# Mutational analysis of a nanobody against a HEPN domain protein

The nanobody covers a mostly helical surface of a HEPN domain protein from Methanobrevibacter curvatus, where exposed aliphatic side chains lie among glutamates and basic residues. All structures and outcomes here come from computed predictions of the interface, not from measurements.

Target sequence: MEQYETSINRSYYAVFHVANALLVKKGIRTKTHSGTISEFGKQYVNLDNFEKEIFNIFPNLEEIREDVDYDVFNTVNEIKADKSLEKAEIFIGECRRFL

Starting nanobody: QVQLVESGGGLVQPGGSLRLSCAASGSSSSNPILGWYRQAPGKQRELVAHITSSGFTIYADSVKGRFTISRDNAKNTVYLQMNSLKPEDTAVYYCNEIRRRGGGILELLGDLEYSWGQGTQVTVSS

Predicted starting complex, target first:
Amino acid sequence: MEQYETSINRSYYAVFHVANALLVKKGIRTKTHSGTISEFGKQYVNLDNFEKEIFNIFPNLEEIREDVDYDVFNTVNEIKADKSLEKAEIFIGECRRFL
Amino acid sequence: QVQLVESGGGLVQPGGSLRLSCAASGSSSSNPILGWYRQAPGKQRELVAHITSSGFTIYADSVKGRFTISRDNAKNTVYLQMNSLKPEDTAVYYCNEIRRRGGGILELLGDLEYSWGQGTQVTVSS
């Protein structure tokens, strides 16, 4: 149970760190998770050609991470953890086009 | 070493259909992410669709409702059913595999292996 919550958090933070690295490459720094998501969407989806449907993984993983934090009965399971990892891998794969 | 072999491309009229397939061989990974990308002349390679081993799918907005990605894990094969084809779908279509070298969830970027097929031409023209 704890390993699945850790895996979901790590999946999100992998995405966050790669996205933040790409923003830093453009000279942009943000202060919040939501600010990073919003600015990444602006800079890479709206102003470049980052795939919108892959970008949507970013806010989705943030939402999943928040749900895990509020879940007192640990309803997170292996399926949710596996899906989060797969989503992160797809997002990071798209990020490689911009490095 | 993974080898990805695409098939099913060809010439089709607008409104027609094609089914692409891609067989993967030589992979030891049990949970690869499979996908299709395309590249038109003079343009960057772009996403068409991904499918994960768990069945999660992503489609580019331009193909939603017209294209369907599927996989047969027993055959290590990914398919792309393309319906209602348009001239703007004309491109070389590439099969893609993403897999982890290890089993860890924090081994990102440097531990992801990306494999590409040689591509199959799809031409939509009247």

Residues are numbered sequentially along each chain, not by an antibody scheme. Initially, the binder's CDR2 meets target Glu86 and Ile90, CDR3 covers the area around target Glu89 and Ile92, and the framework reaches target Asn49, Glu51, Glu53 and Ile54. Each mutant is made from the best nanobody so far, the incumbent.

## 1. p.Ser54Thr and p.Tyr114Ile

Ser54 in CDR2 hydrogen-bonds to target Glu86, and Tyr114 in CDR3 rests on target Gly93 and Arg96. The mutant is favored by the calculation and becomes the incumbent.

Thr54 keeps the hydrogen bonds and adds packing against Glu86, while Ile114 covers the same residues as tyrosine. Binder Leu112 also gains a backbone hydrogen bond to target Arg96, and binder Asp61 a salt bridge to target Lys52. Either mutation could be improving the fit.

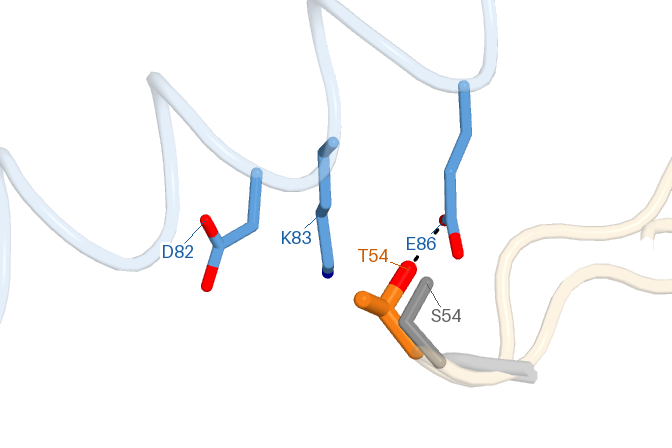
The p.Ser54Thr site, with the old side chain gray, the new one orange, and target Asp82, Lys83 and Glu86 blue. The close-ups each come from a single predicted structure, whose polar contacts are dashed; the text follows the consensus of the predictions, so the two can differ.

## 2. p.Ser53Asn, p.Phe56Gly, p.Tyr59Asp and p.Leu109Thr

In CDR2, Ser53 hydrogen-bonds to target Glu86, Phe56 lies against target Lys87 and Ile90, and Tyr59 grazes target Glu53. Leu109 in CDR3 contacts target Ile92, Arg96 and Leu99. Computed binding goes down.

Asn53 retains only the backbone bond and Gly56 has no lasting contact, whereas Thr109 keeps leucine's partners. The CDR2 losses are therefore the likelier cause.

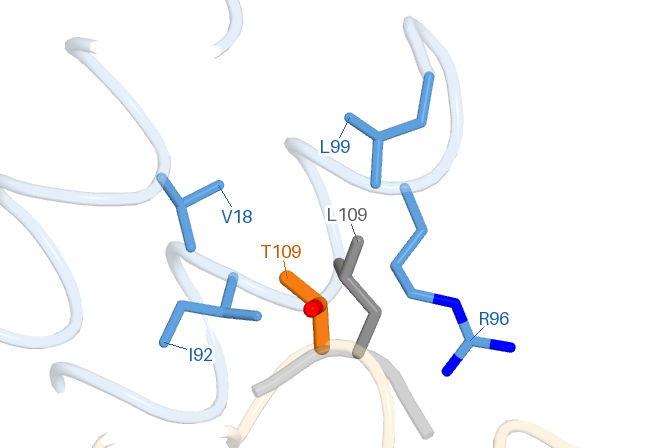
The p.Leu109Thr site with target Val18, Ile92, Arg96 and Leu99.

## 3. p.Leu108Val and p.Leu112Asn

Within CDR3, Leu108 has no stable contact, while Leu112 sits on target Glu89 and Ile92 and makes a backbone bond to Arg96. Predicted affinity is lower than the incumbent's.

Val108 remains unengaged, and Asn112 keeps the backbone bond but loses the packing. A polar amide probably covers this aliphatic surface poorly.

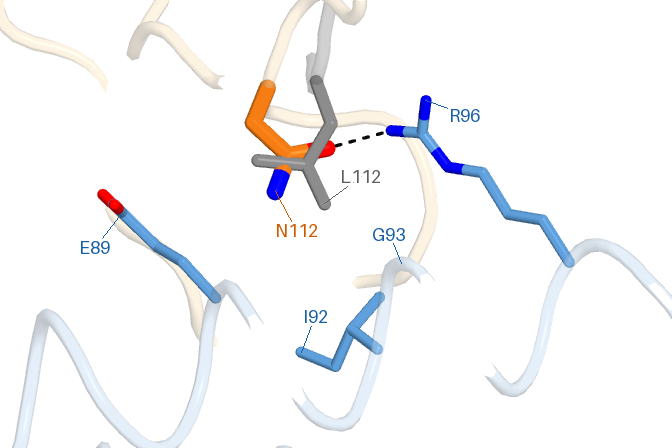
The p.Leu112Asn site with target Glu89, Ile92, Gly93 and Arg96.

## 4. p.Tyr59Arg and p.Leu109Ala

Tyr59 only brushes target Glu53, and Leu109 spans target Ile92, Arg96 and Leu99. Computed binding is essentially unchanged, so the incumbent stays.

Arg59 forms no salt bridge with Glu53, and Ala109 reaches only Arg96. A large side chain at binder position 109 appears dispensable.

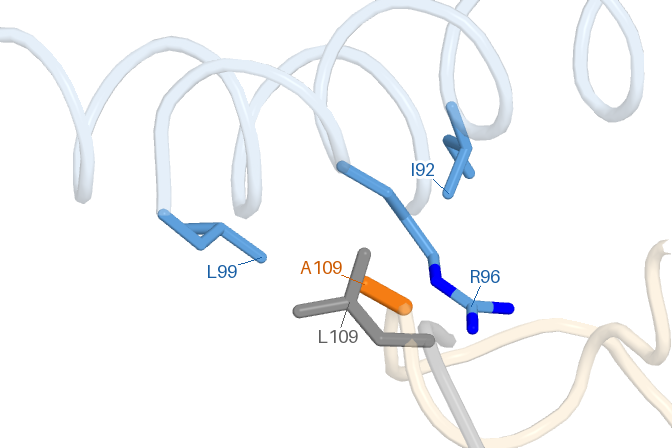
The p.Leu109Ala site with target Ile92, Arg96 and Leu99.

## 5. p.Leu106Phe and p.Leu112Ile

Leu106 in CDR3 touches target Ala14 and Leu85, and Leu112 covers target Glu89 and Ile92. The calculation rates the mutant about level with the incumbent, which is retained.

Phe106 makes no persistent contact, but Ile112 preserves leucine's packing and backbone bond. Position 112 seems to accept another aliphatic residue of the same size.

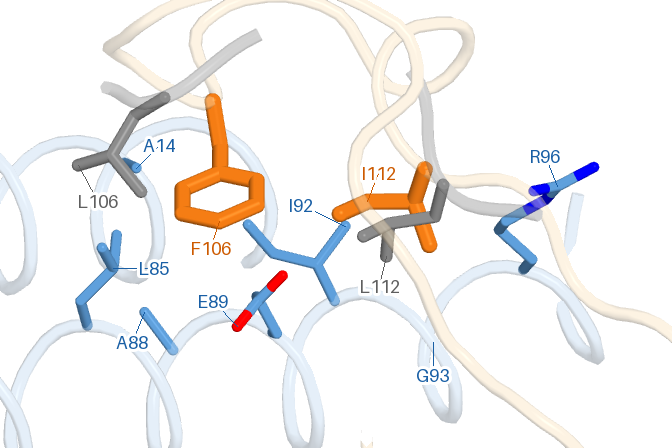
The p.Leu112Ile and p.Leu106Phe sites with target Ala14, Leu85, Glu89, Ile92 and Arg96.

## 6. p.Ser53Asp, p.Thr54Ser, p.Ile58Pro and p.Arg100His

Ser53 and Thr54 hydrogen-bond to target Glu86, and nearby Ile58 contacts target Glu53, Ile57 and Ile90. Arg100 in CDR3 lies on target Leu85 and forms a salt bridge with Glu89. The combination is predicted to weaken binding.

Asp53 puts a negative charge beside Glu86, Pro58 and His100 scarcely reach the target, and Ser54 keeps its hydrogen bonds. Repulsion, lost packing and the missing salt bridge may all contribute.

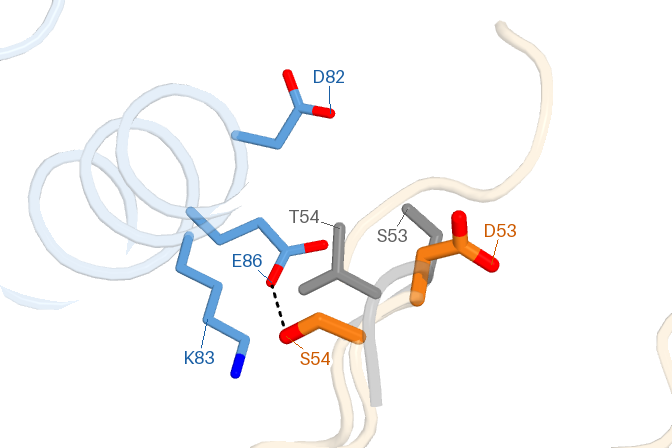
The p.Thr54Ser and p.Ser53Asp sites with target Asp82, Lys83 and Glu86.

## 7. p.Thr52His and p.Thr54Leu

Both CDR2 threonines hydrogen-bond to target Glu86 and pack against it. The mutant is strongly disfavored by the calculation.

No reliable bound arrangement emerges, so its contacts are unknown. Larger side chains lacking hydroxyls plausibly crowd the glutamate and disrupt its hydrogen bonds.

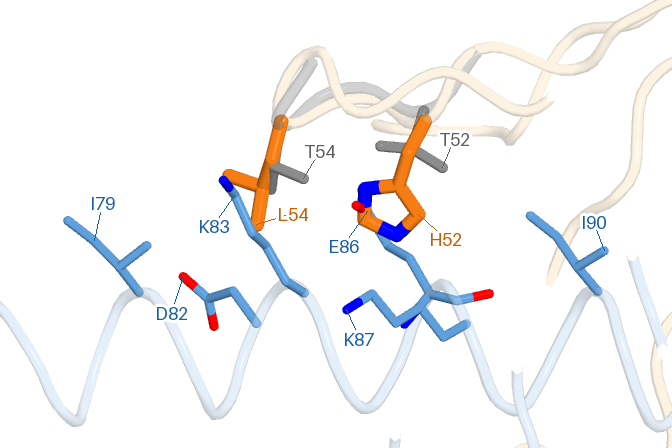
The p.Thr52His and p.Thr54Leu sites, overlaid on the incumbent's pose, with target Asp82, Lys83, Glu86, Lys87 and Ile90.

## 8. p.Thr54Val, p.Ile105Glu, p.Leu106Phe and p.Glu113Gln

Thr54 bonds to target Glu86. In CDR3, Ile105 meets target Arg10, Leu106 meets target Ala14 and Leu85, and Glu113 skims target Arg96. Predicted affinity is lower.

Val54 keeps only the backbone bond, Glu105 disengages, Phe106 touches just Leu85, and Gln113 stays marginal. Valine resembles threonine without its hydroxyl, so that group may matter, although the CDR3 changes could share responsibility.

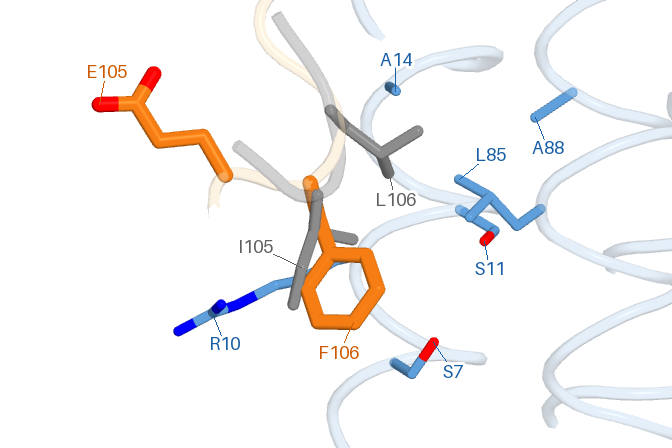
The p.Leu106Phe and p.Ile105Glu sites with target Arg10, Ala14, Leu85 and Ala88.

## 9. p.Tyr59Glu and p.Ile114Pro

Tyr59 is at the fringe of target Glu53, and Ile114 covers target Gly93 and Arg96. Computed binding goes down sharply.

Glu59 remains peripheral, while Pro114 loses Gly93 and hardly reaches Arg96. Proline may distort this end of CDR3, and added negative charge near Glu53 could also be costly.

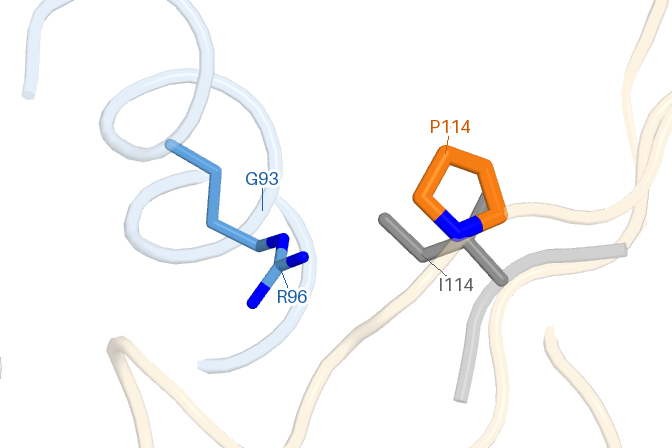
The p.Ile114Pro site with target Gly93 and Arg96.

## 10. p.His50Val, p.Arg100His, p.Leu106Gln and p.Glu113Trp

His50 in CDR2 rests on target Ile90, and Arg100 pairs with target Glu89. Leu106 contacts target Ala14 and Leu85, while Glu113 grazes target Arg96. Predicted affinity is much lower.

The nanobody cannot be placed with confidence, so contacts offer no explanation. The p.Arg100His mutation accompanies loss of the salt bridge in mutant 6 and is one candidate here.

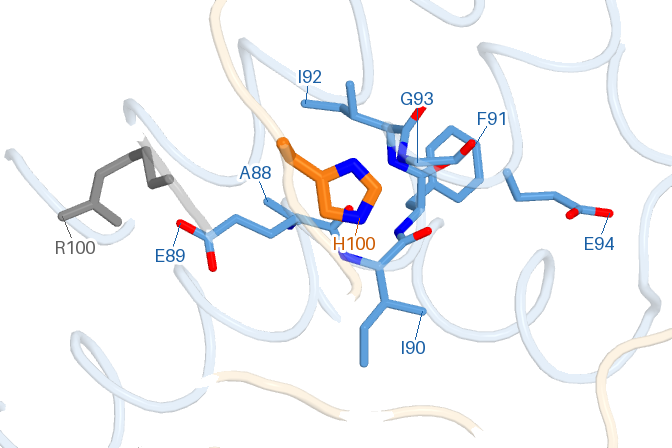
The p.Arg100His site, overlaid on the incumbent's pose, with target Glu89, Ile90, Ile92 and Gly93.

## 11. p.Thr52His, p.Ser53Arg, p.Ile58Val and p.Leu109Met

Thr52 and Ser53 hold target Glu86. Ile58 touches target Glu53, Ile57 and Ile90, and Leu109 touches target Ile92, Arg96 and Leu99. These mutations are predicted to weaken binding greatly.

The modelled complex is too uncertain to assign contacts. As in mutant 7, bulky residues replace small hydroxyl-bearing ones around Glu86, which suggests crowding.

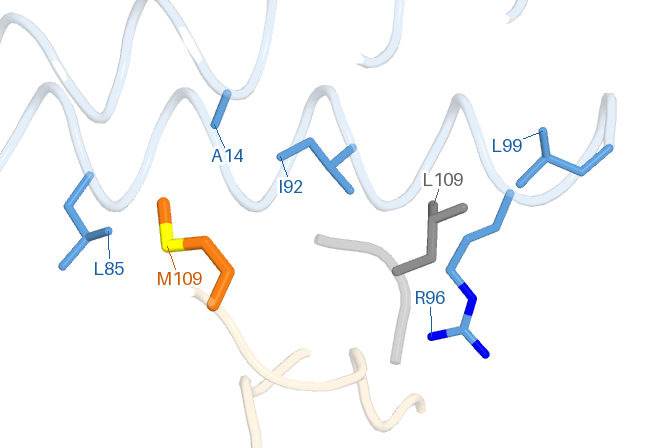
The p.Leu109Met site, overlaid on the incumbent's pose, with target Ala14, Leu85, Ile92, Arg96 and Leu99.

## 12. p.Thr52Tyr, p.Thr54Val, p.Ile98Phe and p.Leu109Ile

Thr52 and Thr54 engage target Glu86, Ile98 in CDR3 brushes target Glu89, and Leu109 lies on target Ile92, Arg96 and Leu99. The calculation heavily disfavors this mutant.

Again, no dependable pose results. Every mutant with a ring at binder position 52 behaves this way, hinting at limited room, though none isolates that change.

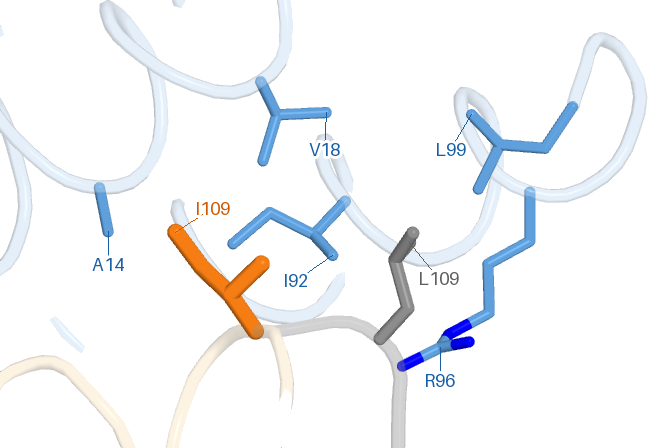
The p.Leu109Ile site with target Ala14, Val18, Ile92, Arg96 and Leu99.

## 13. p.Thr52Ala

Thr52 offers target Glu86 both a hydrogen bond and packing. Predicted affinity is about the same with alanine, and the incumbent keeps threonine.

Ala52 loses the bond but still packs against Glu86, and binder Thr54 gains contact with target Asp82. Small size seems more important than the hydroxyl at position 52.

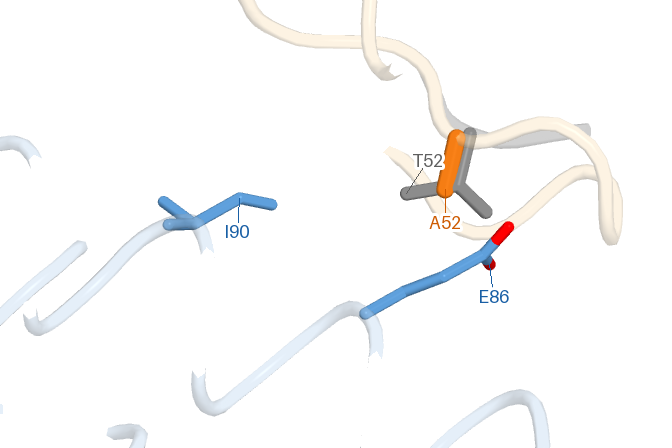
The p.Thr52Ala site with target Glu86 and Ile90.

## 14. p.Leu112Tyr

Leu112 fits against target Glu89 and Ile92, with a backbone bond to Arg96. With this mutation alone, computed binding goes down steeply.

Tyr112 touches all of these residues but loses the bond. Binder Leu109 also parts from target Leu99, binder Ile114 parts from Arg96, and binder Thr54 loses its backbone bond to target Glu86. The larger ring probably displaces CDR3, with effects across the interface.

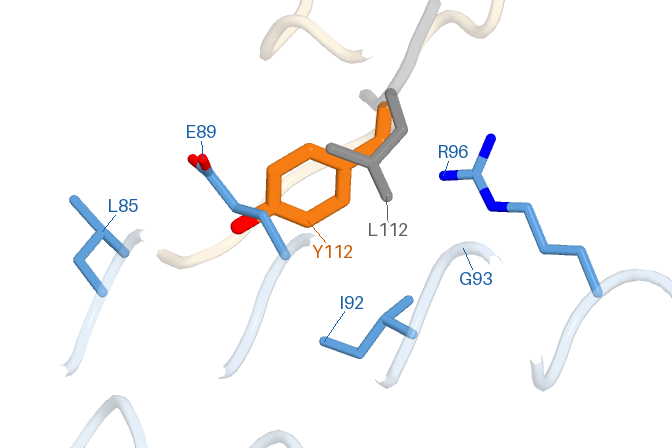
The p.Leu112Tyr site with target Leu85, Glu89, Ile92, Gly93 and Arg96.

## 15. p.Ile58Leu

Ile58 lies against target Glu53, Ile57 and Ile90. The mutation is predicted to strengthen binding and is carried forward in a new incumbent.

Leu58 keeps Glu53 and exchanges the other contacts for target Ile54. Since the two side chains are isomers, the gain probably reflects shape, with leucine's more distant branch point suiting this helix.

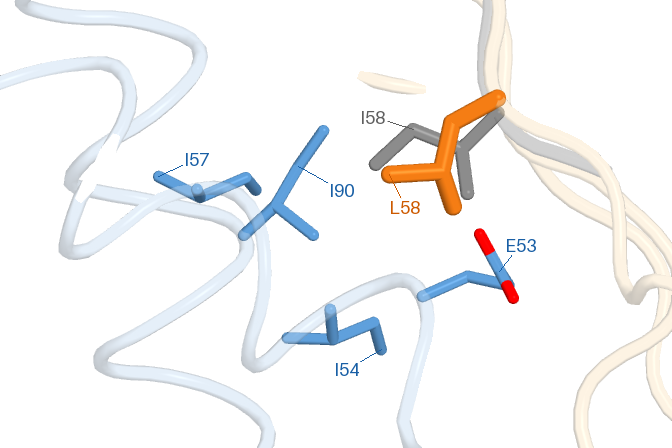
The p.Ile58Leu site with target Glu53, Ile54, Ile57 and Ile90.

## 16. p.Phe56Ala

Phe56 covers target Lys87 and Ile90. Relative to the new incumbent, predicted affinity is lower.

Ala56 holds neither contact, and binder Thr52 and Thr54 lose their hydrogen bonds to target Glu86. The ring likely both buries nonpolar surface and positions CDR2 for those bonds.

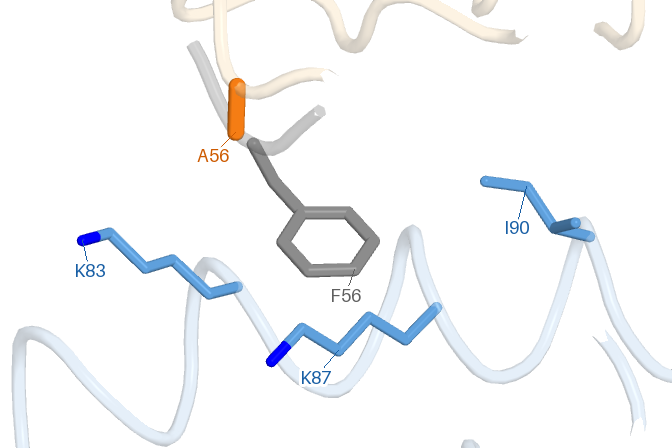
The p.Phe56Ala site with target Lys83, Lys87 and Ile90.

## 17. p.Pro32Ala, p.Ile105Gly, p.Leu108Gly and p.Leu109Pro

Pro32 in CDR1 has no lasting contact. In this incumbent, Ile105 touches target Arg10 and Ala14, Leu108 touches target Ile92, and Leu109 touches target Val18, Ile92, Arg96 and Leu99. Computed binding goes up, and all four mutations are kept.

Ala32 and the glycines make little or no contact. Pro109 retains Ile92, Arg96 and Leu99 and adds a backbone bond to Arg96. Target Glu53 trades its salt bridge with binder Lys64 for a backbone bond with binder Asp61. The glycines and proline may let CDR3 turn more comfortably, but no single mutation can be credited.

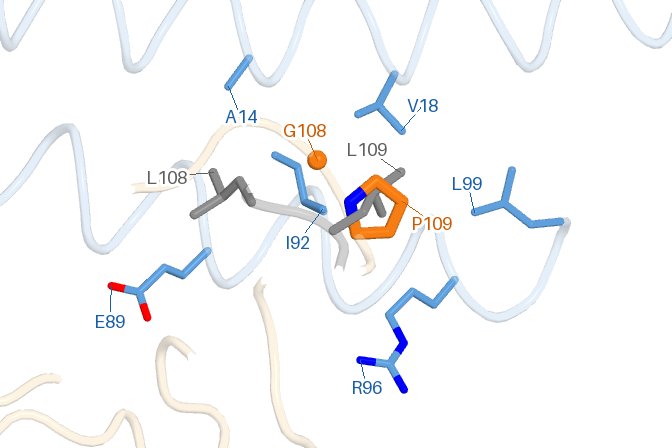
The p.Leu109Pro and p.Leu108Gly sites with target Val18, Ile92, Arg96 and Leu99.

## The final design and what the predictions favor

Mutant 17 is the best overall, with a confidently modelled interface, and the calculation strongly favors it over the start. It carries p.Pro32Ala, p.Ser54Thr, p.Ile58Leu, p.Ile105Gly, p.Leu108Gly, p.Leu109Pro and p.Tyr114Ile.

Final nanobody: QVQLVESGGGLVQPGGSLRLSCAASGSSSSNAILGWYRQAPGKQRELVAHITSTGFTLYADSVKGRFTISRDNAKNTVYLQMNSLKPEDTAVYYCNEIRRRGGGGLEGPGDLEISWGQGTQVTVSS

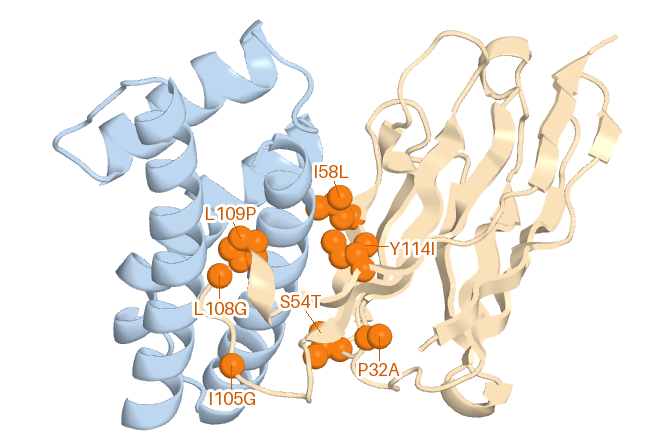
The final complex, with the target pale blue, the binder pale orange, and side chains that differ from the start as orange spheres.

In CDR2, the predictions favor small residues around target Glu86: threonine or alanine at binder position 52, and hydroxyl-bearing Ser53 and Thr54. They also favor binder Phe56 over target Lys87 and Ile90, and binder Leu58 against target Glu53 and Ile54.

In CDR3, the favored pattern has Arg100 paired with target Glu89, leucine or isoleucine at 112 against target Ile92, and Ile114 over target Gly93. Binder positions 109 and 112 make backbone bonds to target Arg96, while large side chains at 105, 108 and 109 appear unnecessary.

The clearest changes to avoid in the binder are tyrosine at 112 and removal of the ring at 56. With less certainty, because the evidence comes from combined mutations, the predictions also argue against bulk at 52 to 54, negative charge at 53, histidine at 100, asparagine at 112, and proline at 58 or 114.